Client: The target is an S1-like domain-containing protein from Verrucomicrobiales: MFDDPPVRTIATIEKPVGPNLYHAALPNGKIVIAHLSKPLLEEQTTFEAGQQVHVELTPYDFDTARIMRLA

The starting antibody Fv, numbered sequentially along each chain, is: VH: QVQLKQSGPGLVQPSQSLSITCTVSGFSLTDYNIHWVRQSPGKGLEWLGVIRDDGRAFYNTPFTSRLSINKDNSKSQVFFKMNSLQSNDTAIYYCARKDPLEGGDFLYWGQGTLVTVSA VL: DILLTQSPVILSVSPGERVSFSCRASQSVENVLHWYQQRTNGSPRLLIKYASVSLSGIPSRFSGSGSGTDFTLSINSVESEDIADYYCQQTNEGPYTFGAGTKLELK

Backbone model:
Amino acid sequence: MFDDPPVRTIATIEKPVGPNLYHAALPNGKIVIAHLSKPLLEEQTTFEAGQQVHVELTPYDFDTARIMRLA
Amino acid sequence: QVQLKQSGPGLVQPSQSLSITCTVSGFSLTDYNIHWVRQSPGKGLEWLGVIRDDGRAFYNTPFTSRLSINKDNSKSQVFFKMNSLQSNDTAIYYCARKDPLEGGDFLYWGQGTLVTVSA
Amino acid sequence: DILLTQSPVILSVSPGERVSFSCRASQSVENVLHWYQQRTNGSPRLLIKYASVSLSGIPSRFSGSGSGTDFTLSINSVESEDIADYYCQQTNEGPYTFGAGTKLELK
Repeated sequence: MFDDPPVRTIATIEKPVGPNLYHAALPNGKIVIAHLSKPLLEEQTTFEAGQQVHVELTPYDFDTARIMRLA
Repeated sequence: QVQLKQSGPGLVQPSQSLSITCTVSGFSLTDYNIHWVRQSPGKGLEWLGVIRDDGRAFYNTPFTSRLSINKDNSKSQVFFKMNSLQSNDTAIYYCARKDPLEGGDFLYWGQGTLVTVSA
Repeated sequence: DILLTQSPVILSVSPGERVSFSCRASQSVENVLHWYQQRTNGSPRLLIKYASVSLSGIPSRFSGSGSGTDFTLSINSVESEDIADYYCQQTNEGPYTFGAGTKLELK
């Protein structure tokens, strides 16, 4: 879960939905919850609506995303 | 309103198979994943696996050889089957769903199915 | 697998007291840590998601904090309806894992 590599794509930030949490749109239009990766969390990074970010998702759940960096 | 309803409790003989049906309402199985979790005296809460909206299933490593999860989208039913049960598989088995737009994990749970494996 | 260690095993308090539940992860789970309440004969009930975000309808006396490896659930004034078991769960990495729980009881 297993041994499969994460799925990597670019998502668009839609809005904040809590501390360090966002709704983000995947390229197919699906909205997922997106949280900060550890480096971004330690830096206290924030994003605004419309910004594009690199995300990782697991193939088994594909409905939550980790934000890696600004695209 | 979102509901997950599970088939009733079961008594299972050792080495037999367990089958549980989770019937969902208030949402489509083509839009949401369904997870399975059990709760036992020995190991507490354990995540067992998931069936995705696209029909692919993923299992926790200890269960890969004996667990299968399938579904029928048109009937709103998810089918959990586990083979070769032993006494330490006695547990309450749950189906559960996340709400990805609200975030968090396992917002919706079935009522649970008590499965007792006779010693 | 990420081990979640909850302490203490049992909390005994009087109504109106503040209580805190501890959950420690064997490695960082970032903020992807959730808290559940389970009353006798009930299914788990999600209280707090992503360490600190309360679900709609959860009493304001419940709050969560922490990130990385150390997480706390707090009840600022315990009520009798809060008698239950409390579990943490991480979903940062597969497989998802749960703590063993802390039982809250009233003196």

Consultant: Every structure and binding outcome here is computed, and none is measured.

Client: Round one changes heavy valine 50 to asparagine, tyrosine 59 to arginine and glutamate 102 to aspartate. The valine rests on target Tyr60; the other two graze target Phe2 and Ile33, respectively. Does recognition improve?

Consultant: No, predicted recognition is about the same. Heavy Asn50 hydrogen-bonds to the backbone of target Tyr60, and polar contacts appear elsewhere, perhaps only repaying the cost of shedding water. The start remains the working design.

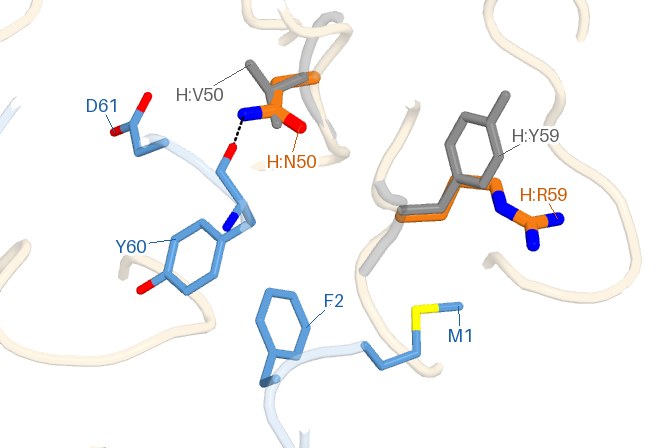
Heavy valine 50 to asparagine and tyrosine 59 to arginine near target Phe2 and Tyr60, with old side chains gray, new ones orange and target residues blue. Dashes in these pictures mark polar contacts in a single prediction; the text counts only contacts that most of the models share.

Client: Next come heavy leucine 101 to valine, light glutamate 30 to leucine and light asparagine 31 to glutamine. On the target, the old leucine contacts His23 and Ile31, the glutamate meets His35, Ser37, Lys38 and Arg66, and the asparagine skims the surface. Do these hurt or help?

Consultant: They help predicted binding and enter the working design. Light Leu30 lies against target Ser37, Lys38 and Leu41, light Gln31 hydrogen-bonds to target Pro19's backbone, and heavy Val101 keeps the backbone bond to target His23. The new contacts may outweigh the lost salt bridge to target Arg66, though no single substitution can be credited.

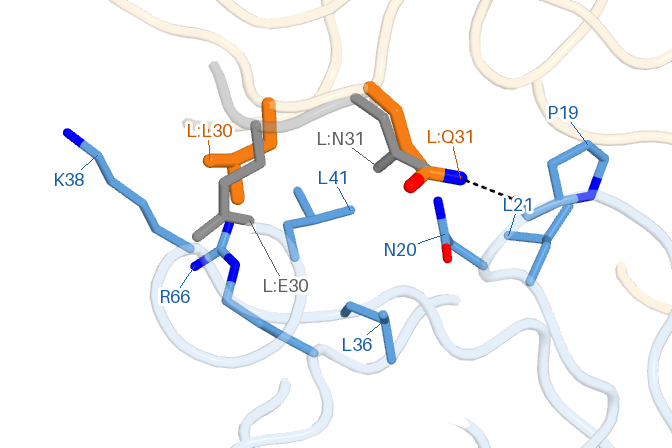
Light glutamate 30 to leucine and asparagine 31 to glutamine near target Pro19, Lys38 and Leu41.

Client: Take heavy asparagine 33 to lysine, arginine 52 to glutamate and phenylalanine 58 to tryptophan. The asparagine brushes target Asp61 through Asp63; the others both contact target Pro59 and Tyr60. Is complex formation favoured or disfavoured?

Consultant: Disfavoured, in the model. Heavy Lys33 pairs with target Asp63 but approaches the positive target Lys30, while heavy Glu52 loses a hydrogen bond to target Pro59. Heavy Trp58 adds contact with target Asp4. Charge repulsion may contribute.

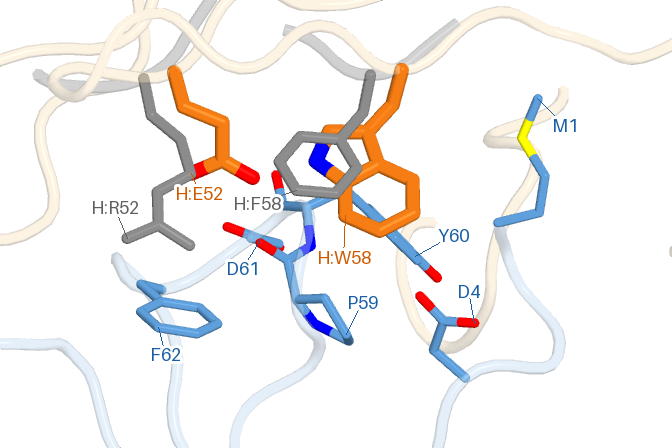
Heavy phenylalanine 58 to tryptophan and arginine 52 to glutamate near target Asp4, Pro59 and Tyr60.

Client: Light Tyr96 touches target Tyr60 and hydrogen-bonds to target Asp61. Frankly, is tyrosine 96 to tryptophan bad news?

Consultant: No, good news: predicted binding rises, and the substitution is kept. Tryptophan sits against both residues without that hydrogen bond, suggesting that a broad ring matters more here than a hydroxyl.

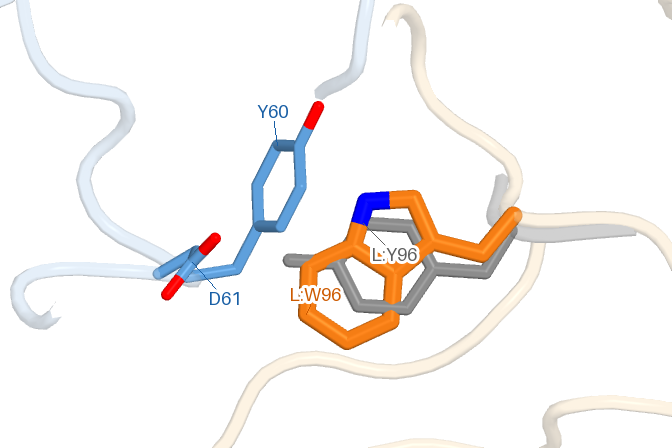
Light tyrosine 96 to tryptophan beside target Tyr60 and Asp61.

Client: Consider heavy arginine 52 to histidine, heavy tyrosine 59 to isoleucine and light tyrosine 50 to arginine. On the target, the first contacts Pro59 and Phe62, the second grazes Met1, and the third covers Leu21, Ile33 and His35. Can you tell me whether this damages the interface?

Consultant: Yes, predicted binding suffers greatly. No reliable bound arrangement emerges, so new contacts are unknown. Replacing an aromatic ring with a charge over a largely nonpolar patch is one possible cause.

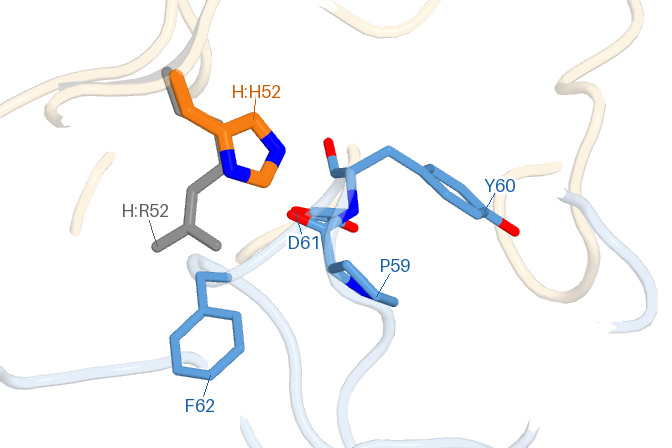
Heavy arginine 52 to histidine, overlaid on the earlier design's pose, near target Pro59 and Phe62.

Client: Heavy Gly104 has no lasting target contact. Is the glycine 104 to lysine variant going to bind worse?

Consultant: Yes, worse by prediction. Lysine finds no stable partner either, so contacts don't explain it. The loop may need glycine's flexibility.

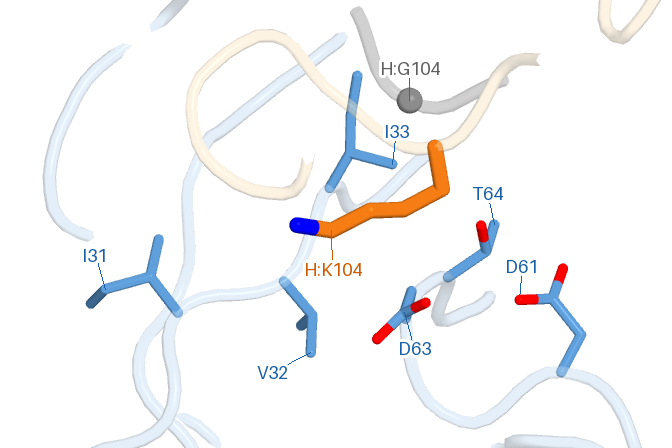
Heavy glycine 104 to lysine with target Ile33 and Asp63.

Client: Light Pro95 leans on target Phe2. Does proline 95 to lysine improve recognition?

Consultant: No, modelled recognition worsens. Lysine only skims target Phe2 and Asp3. Proline's compact ring probably supplies both fit and loop shape.

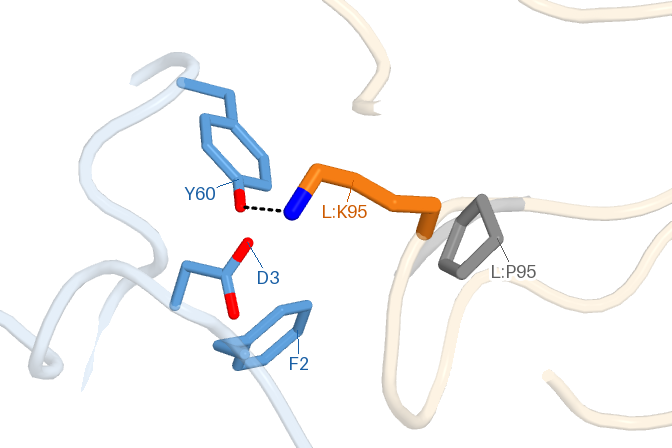
Light proline 95 to lysine near target Phe2 and Asp3.

Client: Now heavy arginine 56 to lysine, light asparagine 92 to threonine and light glycine 94 to glutamine. The arginine has no consistent target partner, the asparagine hydrogen-bonds to target Arg66, and the glycine's backbone bonds to target Tyr60. Say whether these hurt or help.

Consultant: They hurt predicted binding badly. Heavy Lys56 stays unengaged and light Thr92 preserves the bonds, but light Gln94 trades its backbone bond for packing against target Phe2 and Tyr60. A side chain there may disturb the fit, though it isn't tested alone.

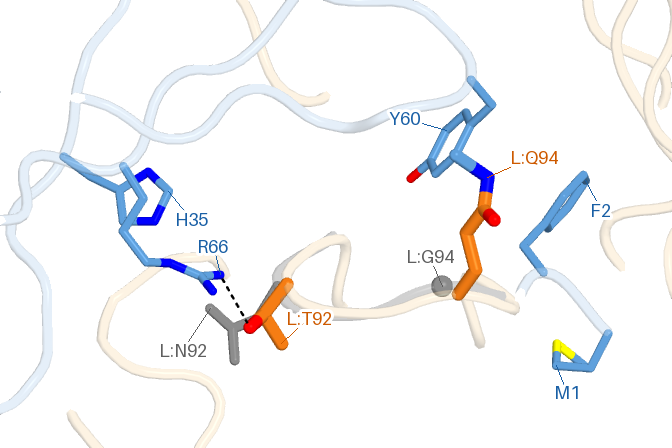
Light glycine 94 to glutamine and asparagine 92 to threonine near target Phe2, Tyr60 and Arg66.

Client: This round has heavy tyrosine 32 to asparagine, heavy lysine 98 to isoleucine and light lysine 49 to serine. Only heavy Lys98 holds the target, by a salt bridge to Asp61 and a hydrogen bond to Thr64. Is the complex favoured or disfavoured?

Consultant: Favoured in the predictions, and all three join the working design. Heavy Ile98 rests against target Asp63, heavy Asn33 hydrogen-bonds to that aspartate, and heavy Pro100 gains target Val32 and Ile33. Closer seating of CDR-H3 may repay the lost salt bridge, but the individual effects are unresolved.

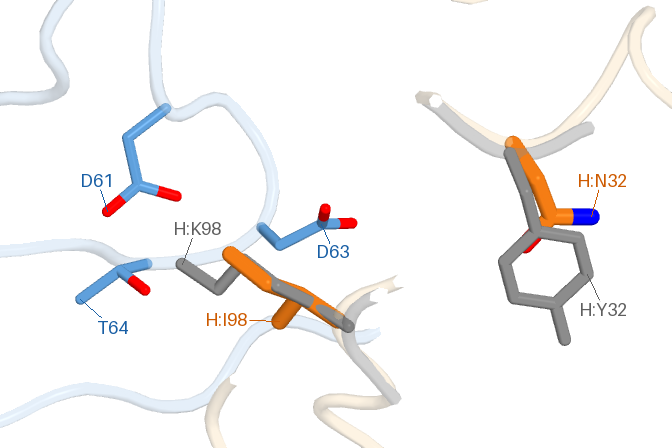
Heavy lysine 98 to isoleucine and tyrosine 32 to asparagine with target Asp61, Asp63 and Thr64.

Client: Then heavy proline 100 to glycine, light glutamine 31 to aspartate and light glycine 94 to valine. On the target, the proline contacts His23, Val32, Ile33 and Asp63, the glutamine Pro19, and the glycine Tyr60. Honestly, is this bad news?

Consultant: Yes, computed binding falls sharply. Heavy Gly100 makes a backbone bond to target Ile33 but loses proline's packing. Light Asp31 and Val94 both lose their hydrogen bonds, although the valine presses against target Phe2 and Tyr60. Any of these losses could matter.

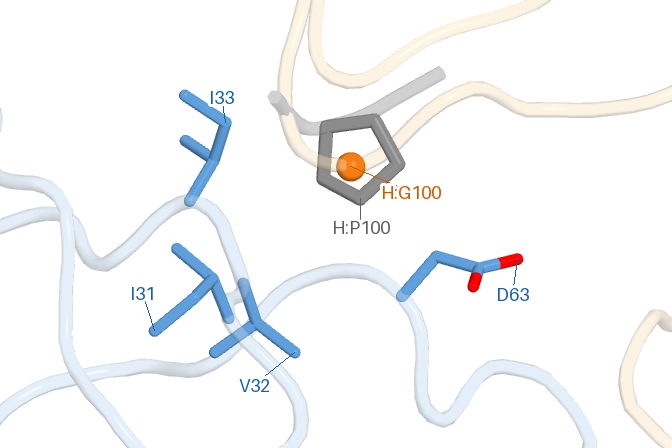
Heavy proline 100 to glycine near target Val32, Ile33 and Asp63.

Client: Take heavy phenylalanine 58 to tryptophan, heavy glycine 104 to phenylalanine and light proline 95 to tryptophan. On the target, the first covers Met1, Pro59 and Tyr60, the second grazes Ile33, and the third meets Phe2. Could you say whether these damage the interface?

Consultant: Yes, binding is expected to suffer. Heavy Trp58 hydrogen-bonds to target Asp4, heavy Phe104 reaches target Val17, Leu21 and Ile33, and light Trp95 covers target Met1 and Phe2. Heavy Trp47 loses those last two, so the added bulk may displace useful packing.

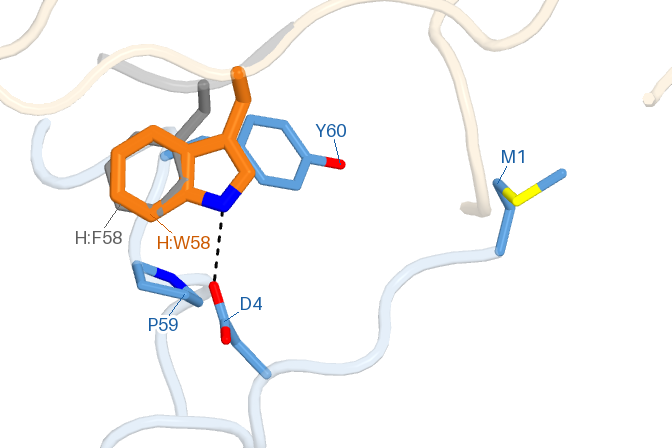
Heavy phenylalanine 58 to tryptophan near target Asp4, Pro59 and Tyr60.

Client: Next are heavy arginine 52 to threonine, heavy proline 100 to leucine and light tryptophan 96 to tyrosine. The arginine contacts target Pro59 and Phe62, the proline the target strand at Val32 and Ile33, and the tryptophan target Tyr60 and Asp61. Will this variant bind worse?

Consultant: Yes, far worse in the model. Heavy Thr52 hardly reaches the target, heavy Leu100 loses that strand packing, and light Tyr96 regains its bond to target Asp61. Losing proline's fit and undoing an earlier gain plausibly both contribute.

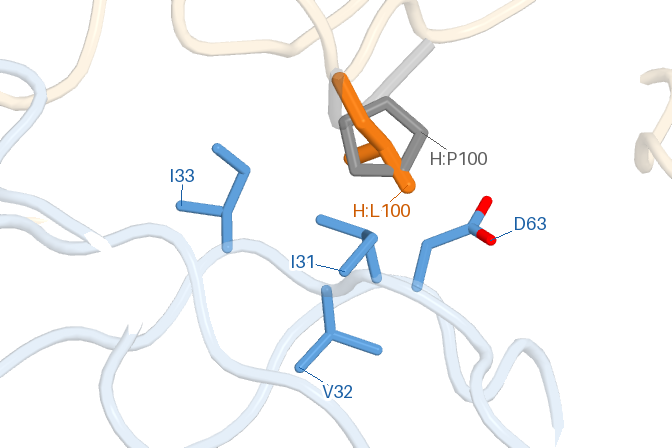
Heavy proline 100 to leucine near target Val32, Ile33 and Asp63.

Client: Does light proline 95 to tyrosine, at the contact with target Phe2, improve recognition?

Consultant: No, predicted recognition worsens. Tyrosine touches target Met1 and Phe2, but heavy Trp47 and Asn60 each lose a contact there. Again, proline's shape seems to suit this spot.

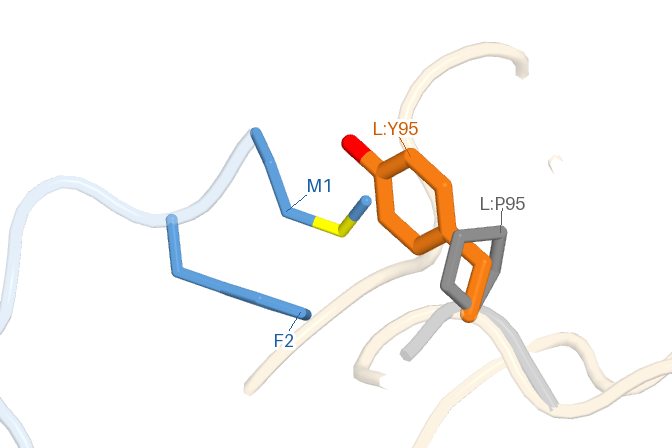
Light proline 95 to tyrosine beside target Met1 and Phe2.

Client: Heavy Arg52 bonds to target Pro59's backbone and lies against target Phe62. Does arginine 52 to threonine alone hurt or help?

Consultant: Neither: predicted binding is about level, and the working design keeps arginine. Threonine merely brushes target Pro59 and Tyr60, so arginine's contacts look dispensable. The earlier drop involving this threonine probably owes more to its companion substitutions.

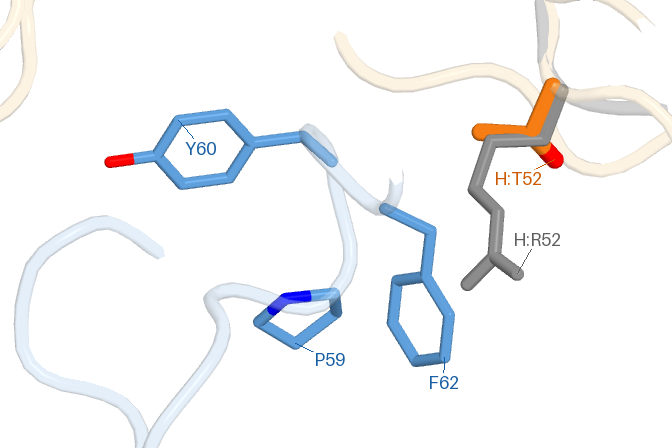
Heavy arginine 52 to threonine near target Pro59, Tyr60 and Phe62.

Client: Consider heavy arginine 52 to lysine, phenylalanine 58 to serine and isoleucine 98 to leucine. On the target, the arginine meets Pro59 and Phe62, the phenylalanine Met1, Pro59 and Tyr60, and the isoleucine Asp63. Is complex formation favoured or disfavoured?

Consultant: Strongly disfavoured, by prediction. Heavy Lys52 keeps the bond to target Pro59 and heavy Leu98 touches target Asp63 and Thr64, but heavy Ser58 only grazes target Met1. Light Gly94 also loses its bond to target Tyr60. Removing the aromatic ring is a plausible cause, though not an isolated one.

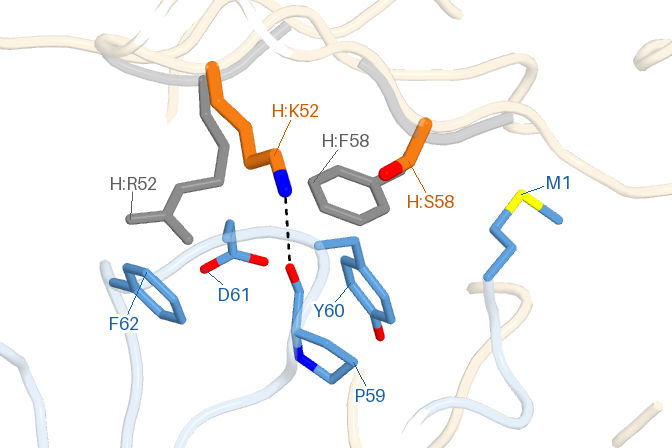
Heavy arginine 52 to lysine and phenylalanine 58 to serine near target Met1, Pro59 and Tyr60.

Client: Which design comes out best overall?

Consultant: The one carrying heavy Asn32, Ile98 and Val101 with light Leu30, Gln31, Ser49 and Trp96, predicted to bind far better than the start: VH: QVQLKQSGPGLVQPSQSLSITCTVSGFSLTDNNIHWVRQSPGKGLEWLGVIRDDGRAFYNTPFTSRLSINKDNSKSQVFFKMNSLQSNDTAIYYCARIDPVEGGDFLYWGQGTLVTVSA VL: DILLTQSPVILSVSPGERVSFSCRASQSVLQVLHWYQQRTNGSPRLLISYASVSLSGIPSRFSGSGSGTDFTLSINSVESEDIADYYCQQTNEGPWTFGAGTKLELK

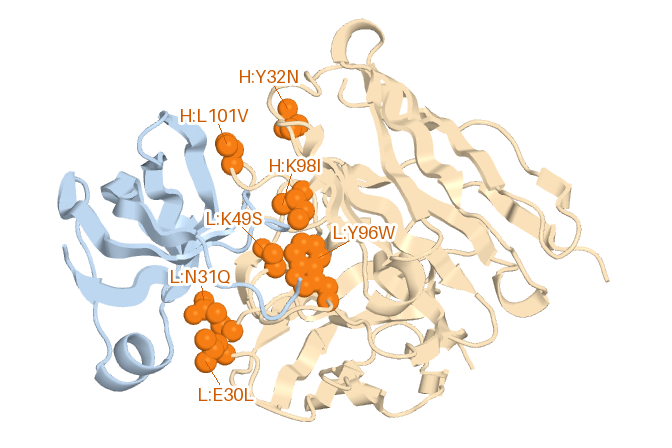
The final complex, with the target pale blue, the binder pale orange and side chains differing from the start as orange spheres.

Client: What does this target want from a binder?

Consultant: The predictions favour aromatic rings around target Tyr60, from heavy Trp47, heavy Phe58 and light Trp96, with light Tyr50 over target Leu21, Ile33 and His35. Only light Trp96 shows a gain in isolation. They also favour proline at light 95 against target Phe2 and at heavy 100 against target Val32 and Ile33, and, within combined substitutions, nonpolar side chains at light 30 and heavy 98. Hydrogen bonds link light Gln31, Asn92 and Gly94 to target Pro19, Arg66 and Tyr60, and the CDR-H3 backbone to target His23.

Heavy 52 tolerates threonine. The predictions argue against replacing light Pro95 or enlarging heavy Gly104 and, less directly, against enlarging light Gly94, stripping interface rings or placing a positive charge near target Lys30.